Designing a minibinder against a bacterial DUF4258 domain-containing protein

The target is a bacterial DUF4258 domain-containing protein, with this sequence: MPKAAVNASIPPAAGANAARYVTIIYTKHALEMLAQRKLKKELADECAKNPDKILPAREDKKIYLKNFGKNYLKLIISEEEKQLVVVTLYWLAKKRSEK

The starting binder has this sequence: SVIEEMRRLYDRAIRHMRRVLREGRGREARREAEYIIDDAMYQGADLAEDYGADPEAVRELYRYVLRRLRRIADPEFVRRIERELERIYRRLQ

Predicted structure:
């Protein structure tokens, strides 16, 4: 049981974890991919804020996934102390069997 | 074919990296080049796994990619990518 449940004293890091009050930063590459892949930044922001799944990735990065109906949006995130850095993003391709 | 799609993916990434490394300098250019190739590796791995790519064809493609990278990036960078591509290849077997 975390101490926050006992006395409600929340350290600043706990507030960031509980409410996701972190800044979302896009690398230059990620910004270029938004344009090139015709990806709305609002969807990427939504995935970063409210992912359906978070999976480990290579080099201590994370994979954030969110289902927007037809496809999952995949973000590669570097989680830093006060910010989430979107390294790149793309729609997951549909598998052949799901045509 | 999935191998052709993967090759196009890596070719685009390598051309982009070449521009970034040629036009930029220092750690920022290198960091951006890393983001570019990492993007290609994530997408390439997804394609290979999702569509059941022939592991031998993937191995040949990776050799081609590494040959291209050796021409534009320093040896330490290339060794990192080689290790990552090897990891992906082994997951396909």
């Amino acid at each position: 049981m975390p101490k926050a449940a006992v006395n409600a004293s929340i350290p600043p890091a706990a507030g960031a974890n509980a409410a996701r009050y972190v800044t979302i930063i896009y690398t230059k590459h990620a910004l270029e991919m938004l344009a090139q892949r015709k990806l709305k930044k609002e969807l990427a922001d939504e995935c970063a804020k409210n992912p359906d799944k978070i999976l480990p990735a290579r080099e201590d990065k994370k994979i954030y996934l969110k289902n927007f109906g037809k496809n999952y949006l995949k973000l590669i995130i570097s989680e830093e102390e006060k910010q989430l850095v979107v390294v790149t993003l793309y729609w997951l391709a549909k598998k052949r069997s799901e045509k | 074919s999935v191998i052709e799609e993967m090759r196009r993916l890596y070719d685009r990434a390598i051309r982009h990296m070449r521009r970034v490394l040629r036009e930029g300098r220092g750690r920022e250019a290198r960091r951006e080049a890393e983001y570019i190739i990492d993007d290609a590796m994530y997408q390439g791995a997804d394609l290979a796994e999702d569509y059941g790519a022939d592991p031998e064809a993937v191995r040949e493609l990776y050799r081609y990619v590494l040959r291209r990278l050796r021409r534009i990036a320093d040896p330490e960078f290339v060794r990192r990518i080689e290790r990552e591509l090897e990891r992906i290849y082994r997951r396909l077997q």

All structures and binding outcomes here are predicted from modelled complexes, not measured.

Gain, loss or no change from E32W with Y35V in the binder? A large predicted loss. In the starting design, our first template, binder E32 rests against target K28 and H29 and hydrogen-bonds to the H29 backbone, while binder Y35 covers target T27, H29 and V87. The mutant cannot be placed reliably on the target. Tryptophan may be too bulky or valine too short, but we cannot tell which matters.

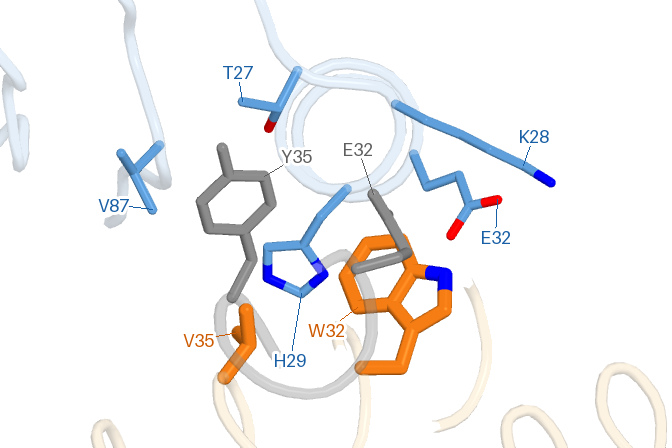
E32W and Y35V overlaid on the template's pose near target T27, K28, H29, E32 and V87, with old side chains gray, new ones orange and target residues blue. The close-ups each come from a single predicted structure, whose polar contacts are dashed; only those that persist from model to model count as bonds in the text.

Would Y42Q with I88Q strengthen the binder's grip? No, the predicted grip is far weaker, and no dependable pose emerges. Binder Y42 lies against target A57, R58, I76 and Y90, whereas binder I88 only grazes R58. Glutamine probably cannot replace the ring's broad surface, though either mutation could contribute.

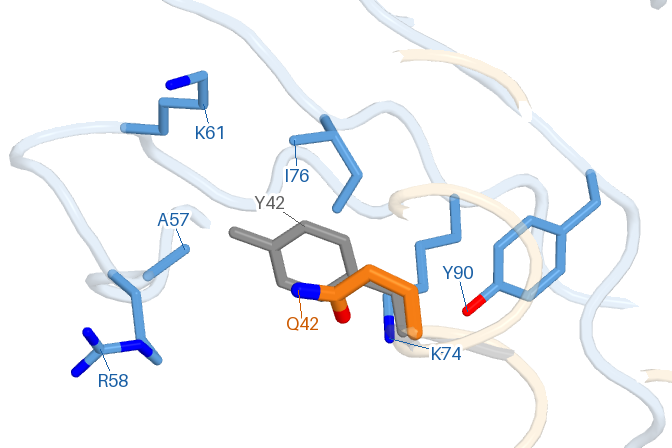
Y42Q with target A57, R58, K61, K74, I76 and Y90.

Does E32W with R80Y undermine what the template does well? Yes, predicted binding falls sharply, again without a trustworthy pose. Binder R80 hardly reaches target E59, so it has little contact to lose. Suspicion falls on tryptophan beside target K28 and H29, although it has not been tested alone.

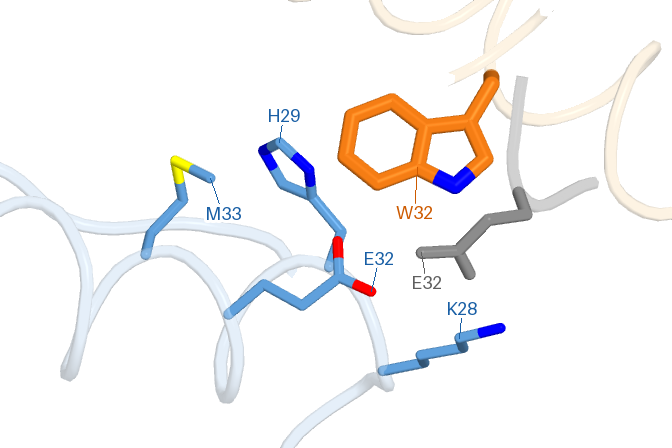
E32W overlaid on the template's pose beside target K28, H29, E32 and M33.

Is binding preserved, improved or reduced following E32H? Improved, the prediction says. The binder's glutamate sat close to the target's own E32, pairing two negative charges. Histidine still lies against target K28 and H29, gives up the backbone hydrogen bond and forms one with target E32 instead. Turning a repulsion into a hydrogen bond with a compact ring is the likely benefit. Elsewhere, binder R80 settles against target E59. This design becomes the template.

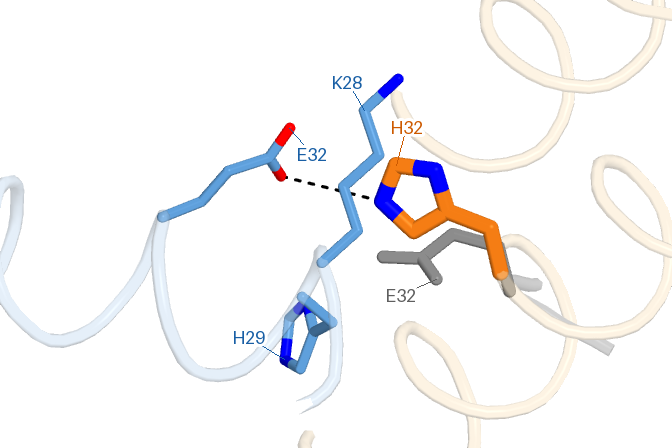
E32H beside target K28, H29 and E32.

Gain, loss or no change from D38F with Q43M? A predicted loss. Binder D38 only brushes target R58, and phenylalanine leans on target E59 instead. Methionine touches target Y90 just as glutamine did. Meanwhile binder R80 loses E59 and binder E34 comes near that acid, so the cost may lie in poorer company for its negative charge.

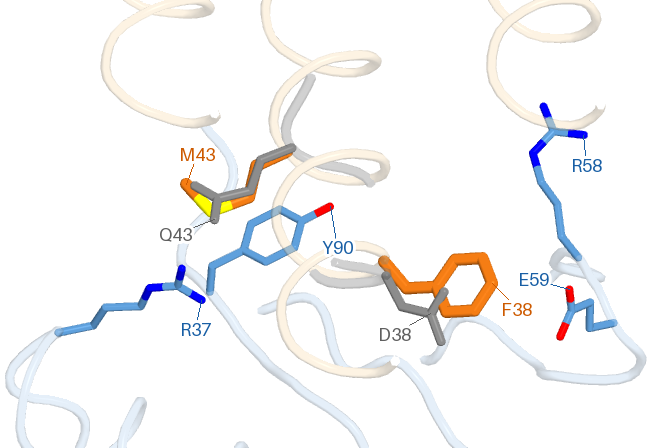
D38F and Q43M with target R37, R58, E59 and Y90.

Would E84N with R87E tighten the hold on the target? Yes, predicted binding is stronger. Binder N84 rests on target R58 as the glutamate did, and position 87 remains at the fringe of R58, so the contacts do not explain the gain. Taking a positive charge away from the vicinity of that arginine may help. Both mutations join the template.

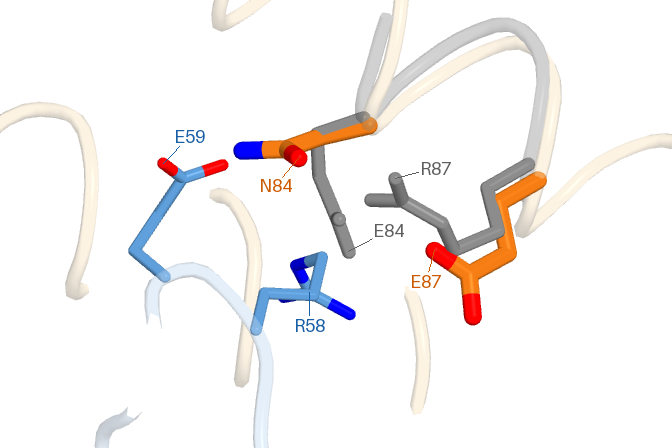
E84N and R87E near target R58 and E59.

Does D39A with D46K undermine the template? Yes, predicted binding suffers badly, and the binder has no convincing placement. Binder D39 hydrogen-bonds to target H29 and T88 and forms a salt bridge with R37. Binder D46 pairs with target K74, hydrogen-bonds to Y90 and touches L92. Alanine cannot make those polar bonds, and lysine would face another lysine, so either could be responsible.

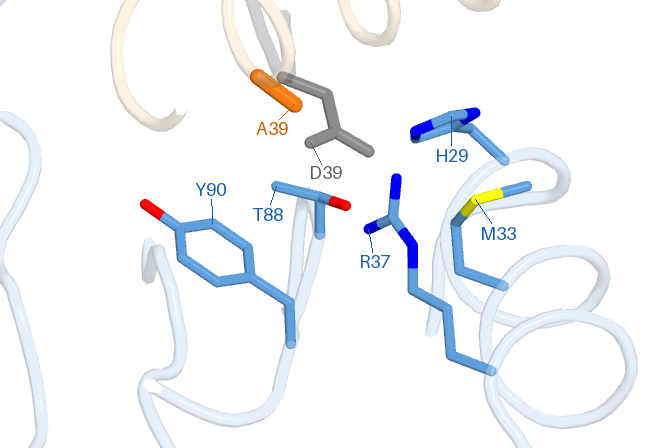
D39A overlaid on the template's pose among target H29, M33, R37, T88 and Y90.

What happens to binding after Y42E with N84K? It is predicted to be greatly reduced, with no reliable pose. The template's Y42 fills its usual patch and also hydrogen-bonds to the backbone of target R58, on whose surface binder N84 rests. The pair removes the ring and offers a positive charge to an arginine, both plausible liabilities.

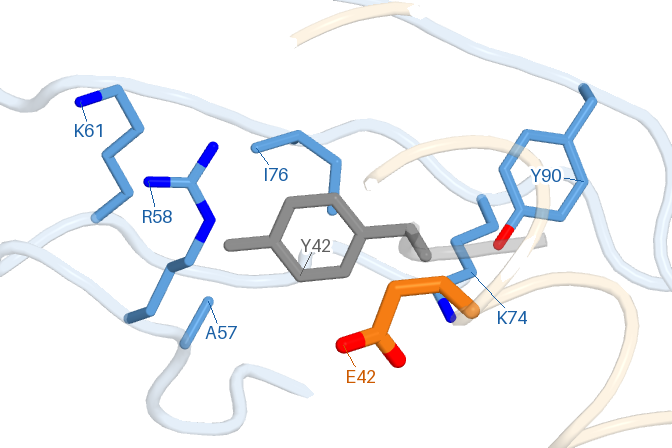
Y42E with target A57, R58, K61, K74, I76 and Y90.

Gain, loss or no change from A45E with D50E? A predicted gain. Binder A45 has no lasting contact, but glutamate reaches target R58 and forms a salt bridge. Binder D50 skims target A93, K95 and R96, while the longer E50 settles on K95. Binder Y42 loses its bond to the R58 backbone, but binder R80 gains a salt bridge and N84 a hydrogen bond with target E59. Longer acids seem to suit these basic residues, though the credit belongs to the pair. Both enter the template.

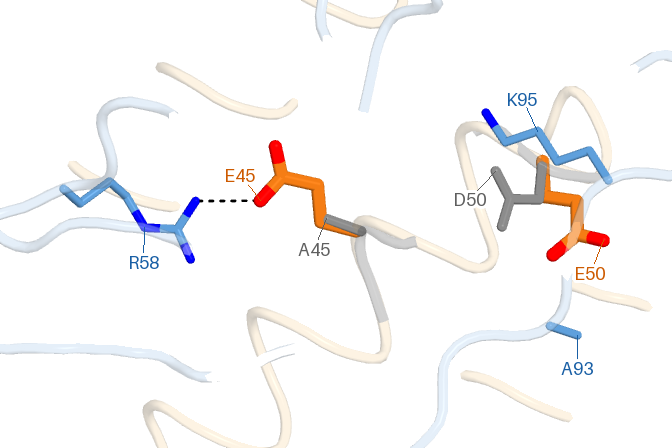
A45E and D50E with target R58, A93 and K95.

Would Q43R strengthen the grip? No, predicted binding stays roughly where it was. Arginine keeps glutamine's contact with target Y90 and adds one with target R37, but brings like charges together, and binder D39 loses its hydrogen bond to target H29. These effects may cancel. The template keeps Q43.

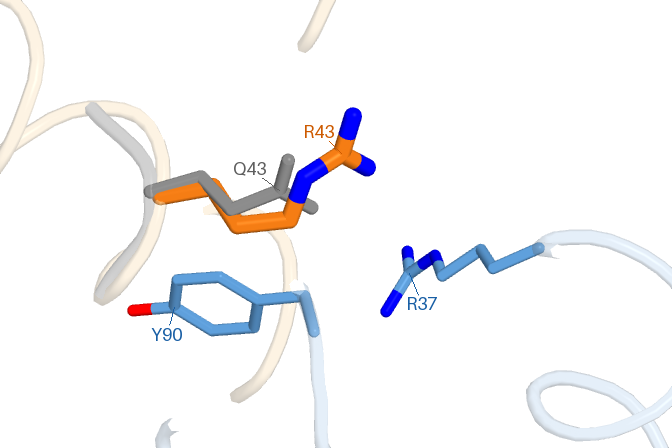
Q43R beside target R37 and Y90.

Does Y42M with E45L undermine what we have? Yes, by a wide predicted margin. Of tyrosine's partners on the target, methionine keeps only I76, losing A57, R58 and Y90. Leucine gives up the salt bridge to R58 and finds no stable contact. Binder E87 picks up R58, but this apparently cannot make up for the losses.

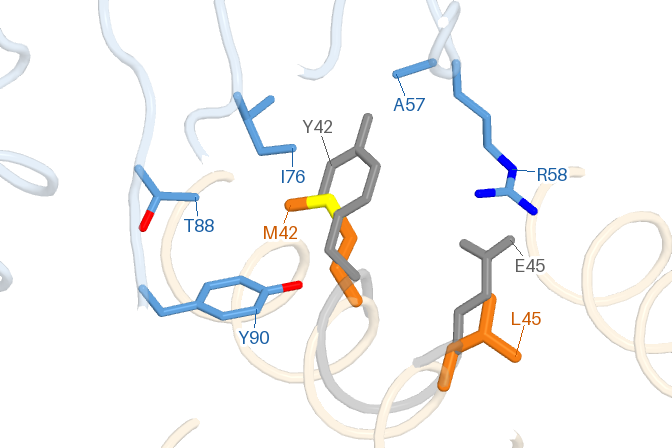
Y42M and E45L with target A57, R58, I76, T88 and Y90.

Is binding preserved, improved or reduced following M41E? Reduced, in the prediction. Binder M41 scarcely meets target R58, whereas glutamate lies against it and forms a salt bridge. But the pose shifts: binder L9 meets target M33, Q36 and R37, while binder H32 and N84 lose their hydrogen bonds to target E32 and E59. An attractive new bond may cost more than it brings when the whole binder moves.

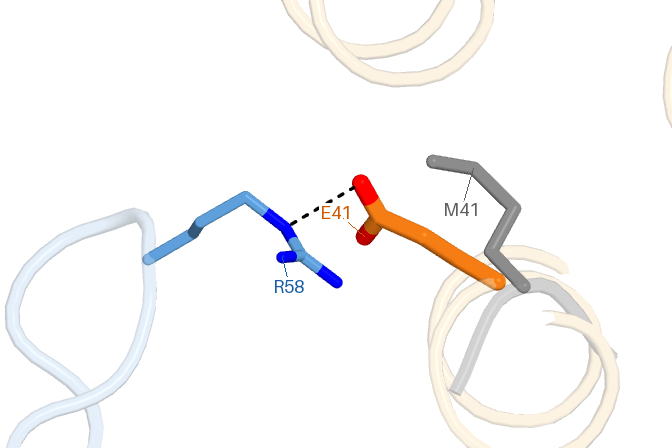
M41E beside target R58.

Gain, loss or no change from I36Q with R80E? A large predicted loss. Binder I36 sits against target H29, which glutamine hardly reaches. At binder position 80, the salt bridge with target E59 becomes a meeting of two acids. Binder H32, Y35 and Y42 also lose target K28, T27 and A57, respectively. New salt bridges from binder E28 and D38 to target K28 and R58 apparently do not offset the repulsion and looser packing.

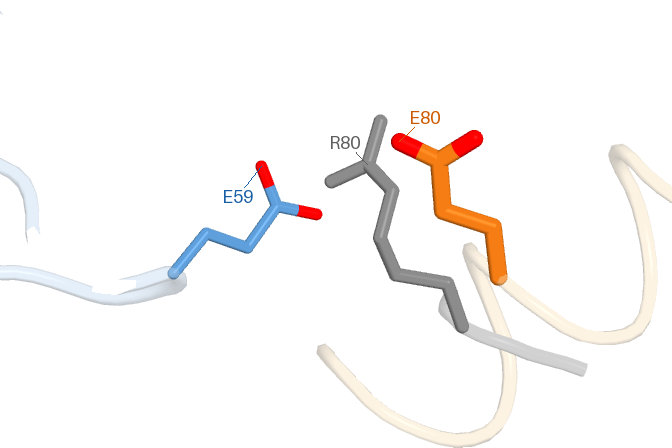
R80E beside target E59.

Would Y42L with E50H give a firmer grip? No, the modelled grip weakens. Leucine keeps target I76 and Y90, but loses A57, R58 and the hydrogen bond from the binder's backbone to Y90. Histidine leaves target K95 and only brushes A93 and K94. Hydrophobicity alone seems insufficient at position 42, although the lost K95 contact may share the blame.

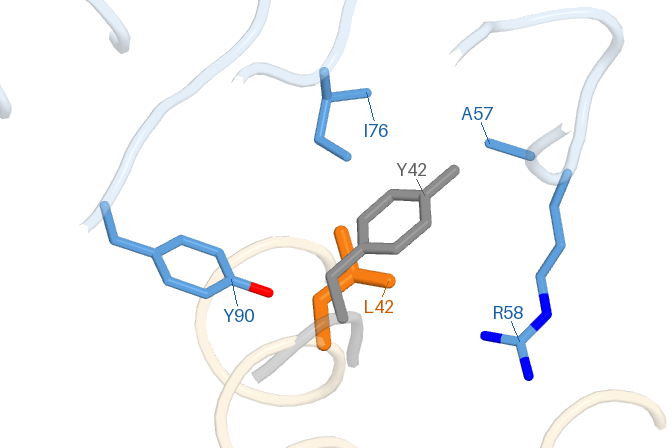
Y42L with target A57, R58, I76 and Y90.

Does H16A with Q43Y undermine the template? No, it is predicted to keep pace. Binder H16 only grazes target E32, so alanine sacrifices little, and tyrosine lies on target Y90 as glutamine did. Binder Y42 regains its bond to the R58 backbone and binder D46 packs against Y90, with no clear benefit. Position 43 looks tolerant, and the template stays as it is.

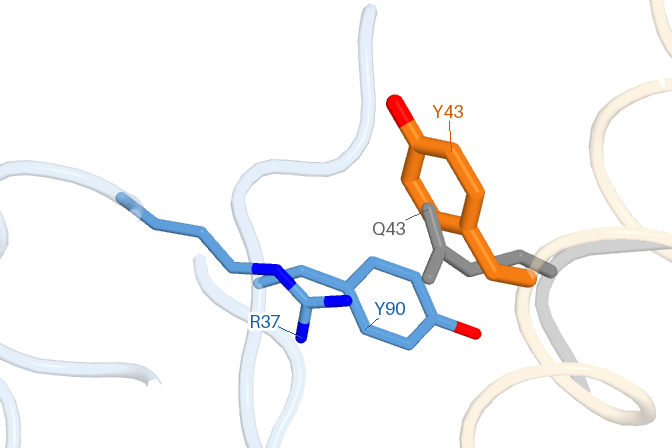
Q43Y beside target R37 and Y90.

How does binding fare following D39H? It is predicted to be severely reduced, and no credible pose remains. This single mutation isolates the aspartate that links target H29, T88 and R37. Histidine is bulkier and has no negative charge to offer the arginine, so the site probably needs a small acid.

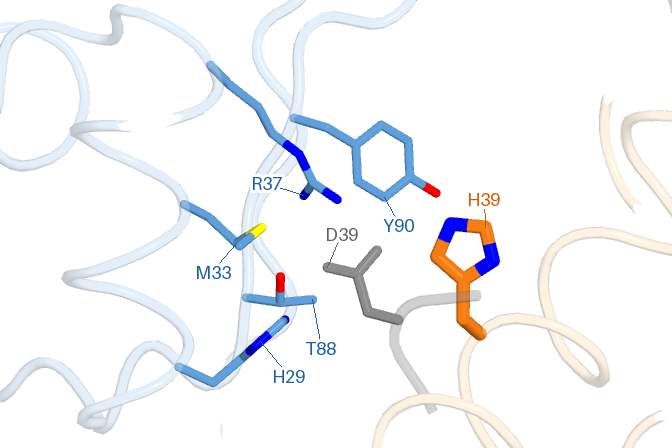
D39H overlaid on the template's pose among target H29, M33, R37, T88 and Y90.

Gain, loss or no change from E45Y with R80P? A predicted loss. Binder E45 and R80 form salt bridges with target R58 and E59, and neither replacement holds a steady contact. Binder D38 pairs with R58 instead, but the lost bridges probably count for more. Proline may also strain its helix, since it lacks a backbone hydrogen to donate.

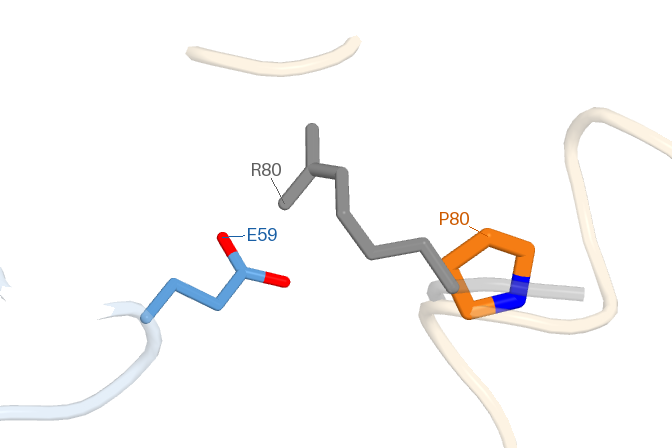
R80P near target E59.

Would Y42E by itself strengthen the grip? No, predicted binding weakens. Glutamate forms a salt bridge with target K74 and still touches I76 and Y90, but loses A57, R58 and the backbone hydrogen bond to Y90. The ring's coverage seems worth more than an added charge pair. The steeper fall with N84K hints that the lysine did harm too, though that design had a different template.

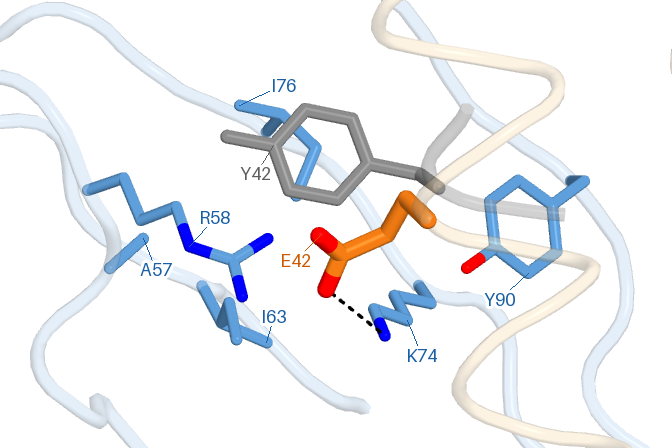
Y42E with target A57, R58, I63, K74, I76 and Y90.

Does H32K with I36Y undermine the template's strengths? Yes, predicted binding is far poorer. Lysine loses histidine's packing on target K28 and H29 and its bond to target E32, and puts a positive charge near K28. Tyrosine keeps isoleucine's contact with H29 and takes over the bond to target E32, yet binder D39 no longer packs on H29. Repulsion and crowding are both possible causes.

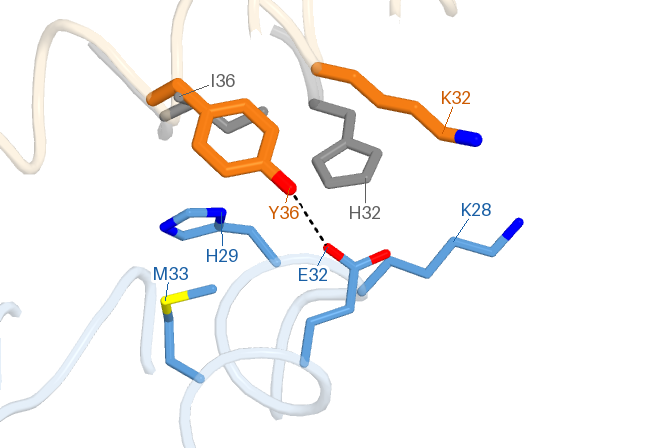
H32K and I36Y with target K28, H29, E32 and M33.

The best design overall carries E32H, A45E, D50E, E84N and R87E. It has a confidently modelled interface and is predicted to bind far better than the starting design. Its sequence is: SVIEEMRRLYDRAIRHMRRVLREGRGREARRHAEYIIDDAMYQGEDLAEEYGADPEAVRELYRYVLRRLRRIADPEFVRRIERNLEEIYRRLQ

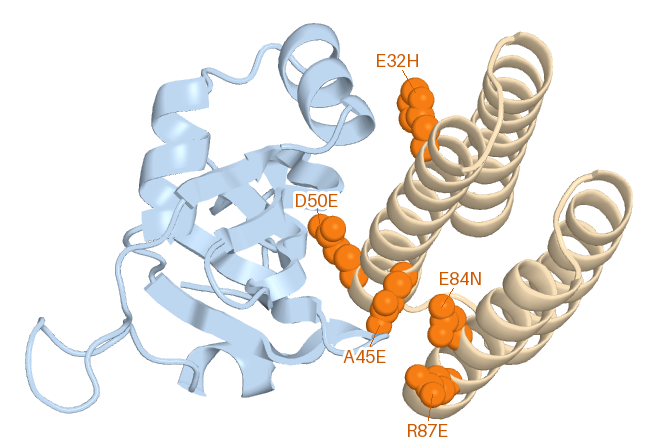
The whole final complex, with the target pale blue, the binder pale orange and side chains that differ from the start as orange spheres.

So what does this target want from a binder? The predictions favor an interface carried by the second helix, with a small acid at position 39 for target H29, R37 and T88, and tyrosine at 42 across target A57, R58, I76 and Y90. They favor histidine at 32, a compact, largely neutral partner between the opposite charges of target K28 and E32. Binder Y35 and I36 complete the packing around target H29, though neither was changed alone.

Also on evidence from paired mutations, the predictions favor acids at binder positions 45, 46 and 50, facing target R58, K74 and K95. On the fourth helix they favor arginine at 80 for target E59, with neutral asparagine at 84 and glutamate at 87 near R58. Position 43 has room for variety. They argue against replacing D39 or Y42, against tryptophan or lysine at 32, against an acid at 80, and against adding a salt bridge that shifts the pose, as glutamate at 41 does.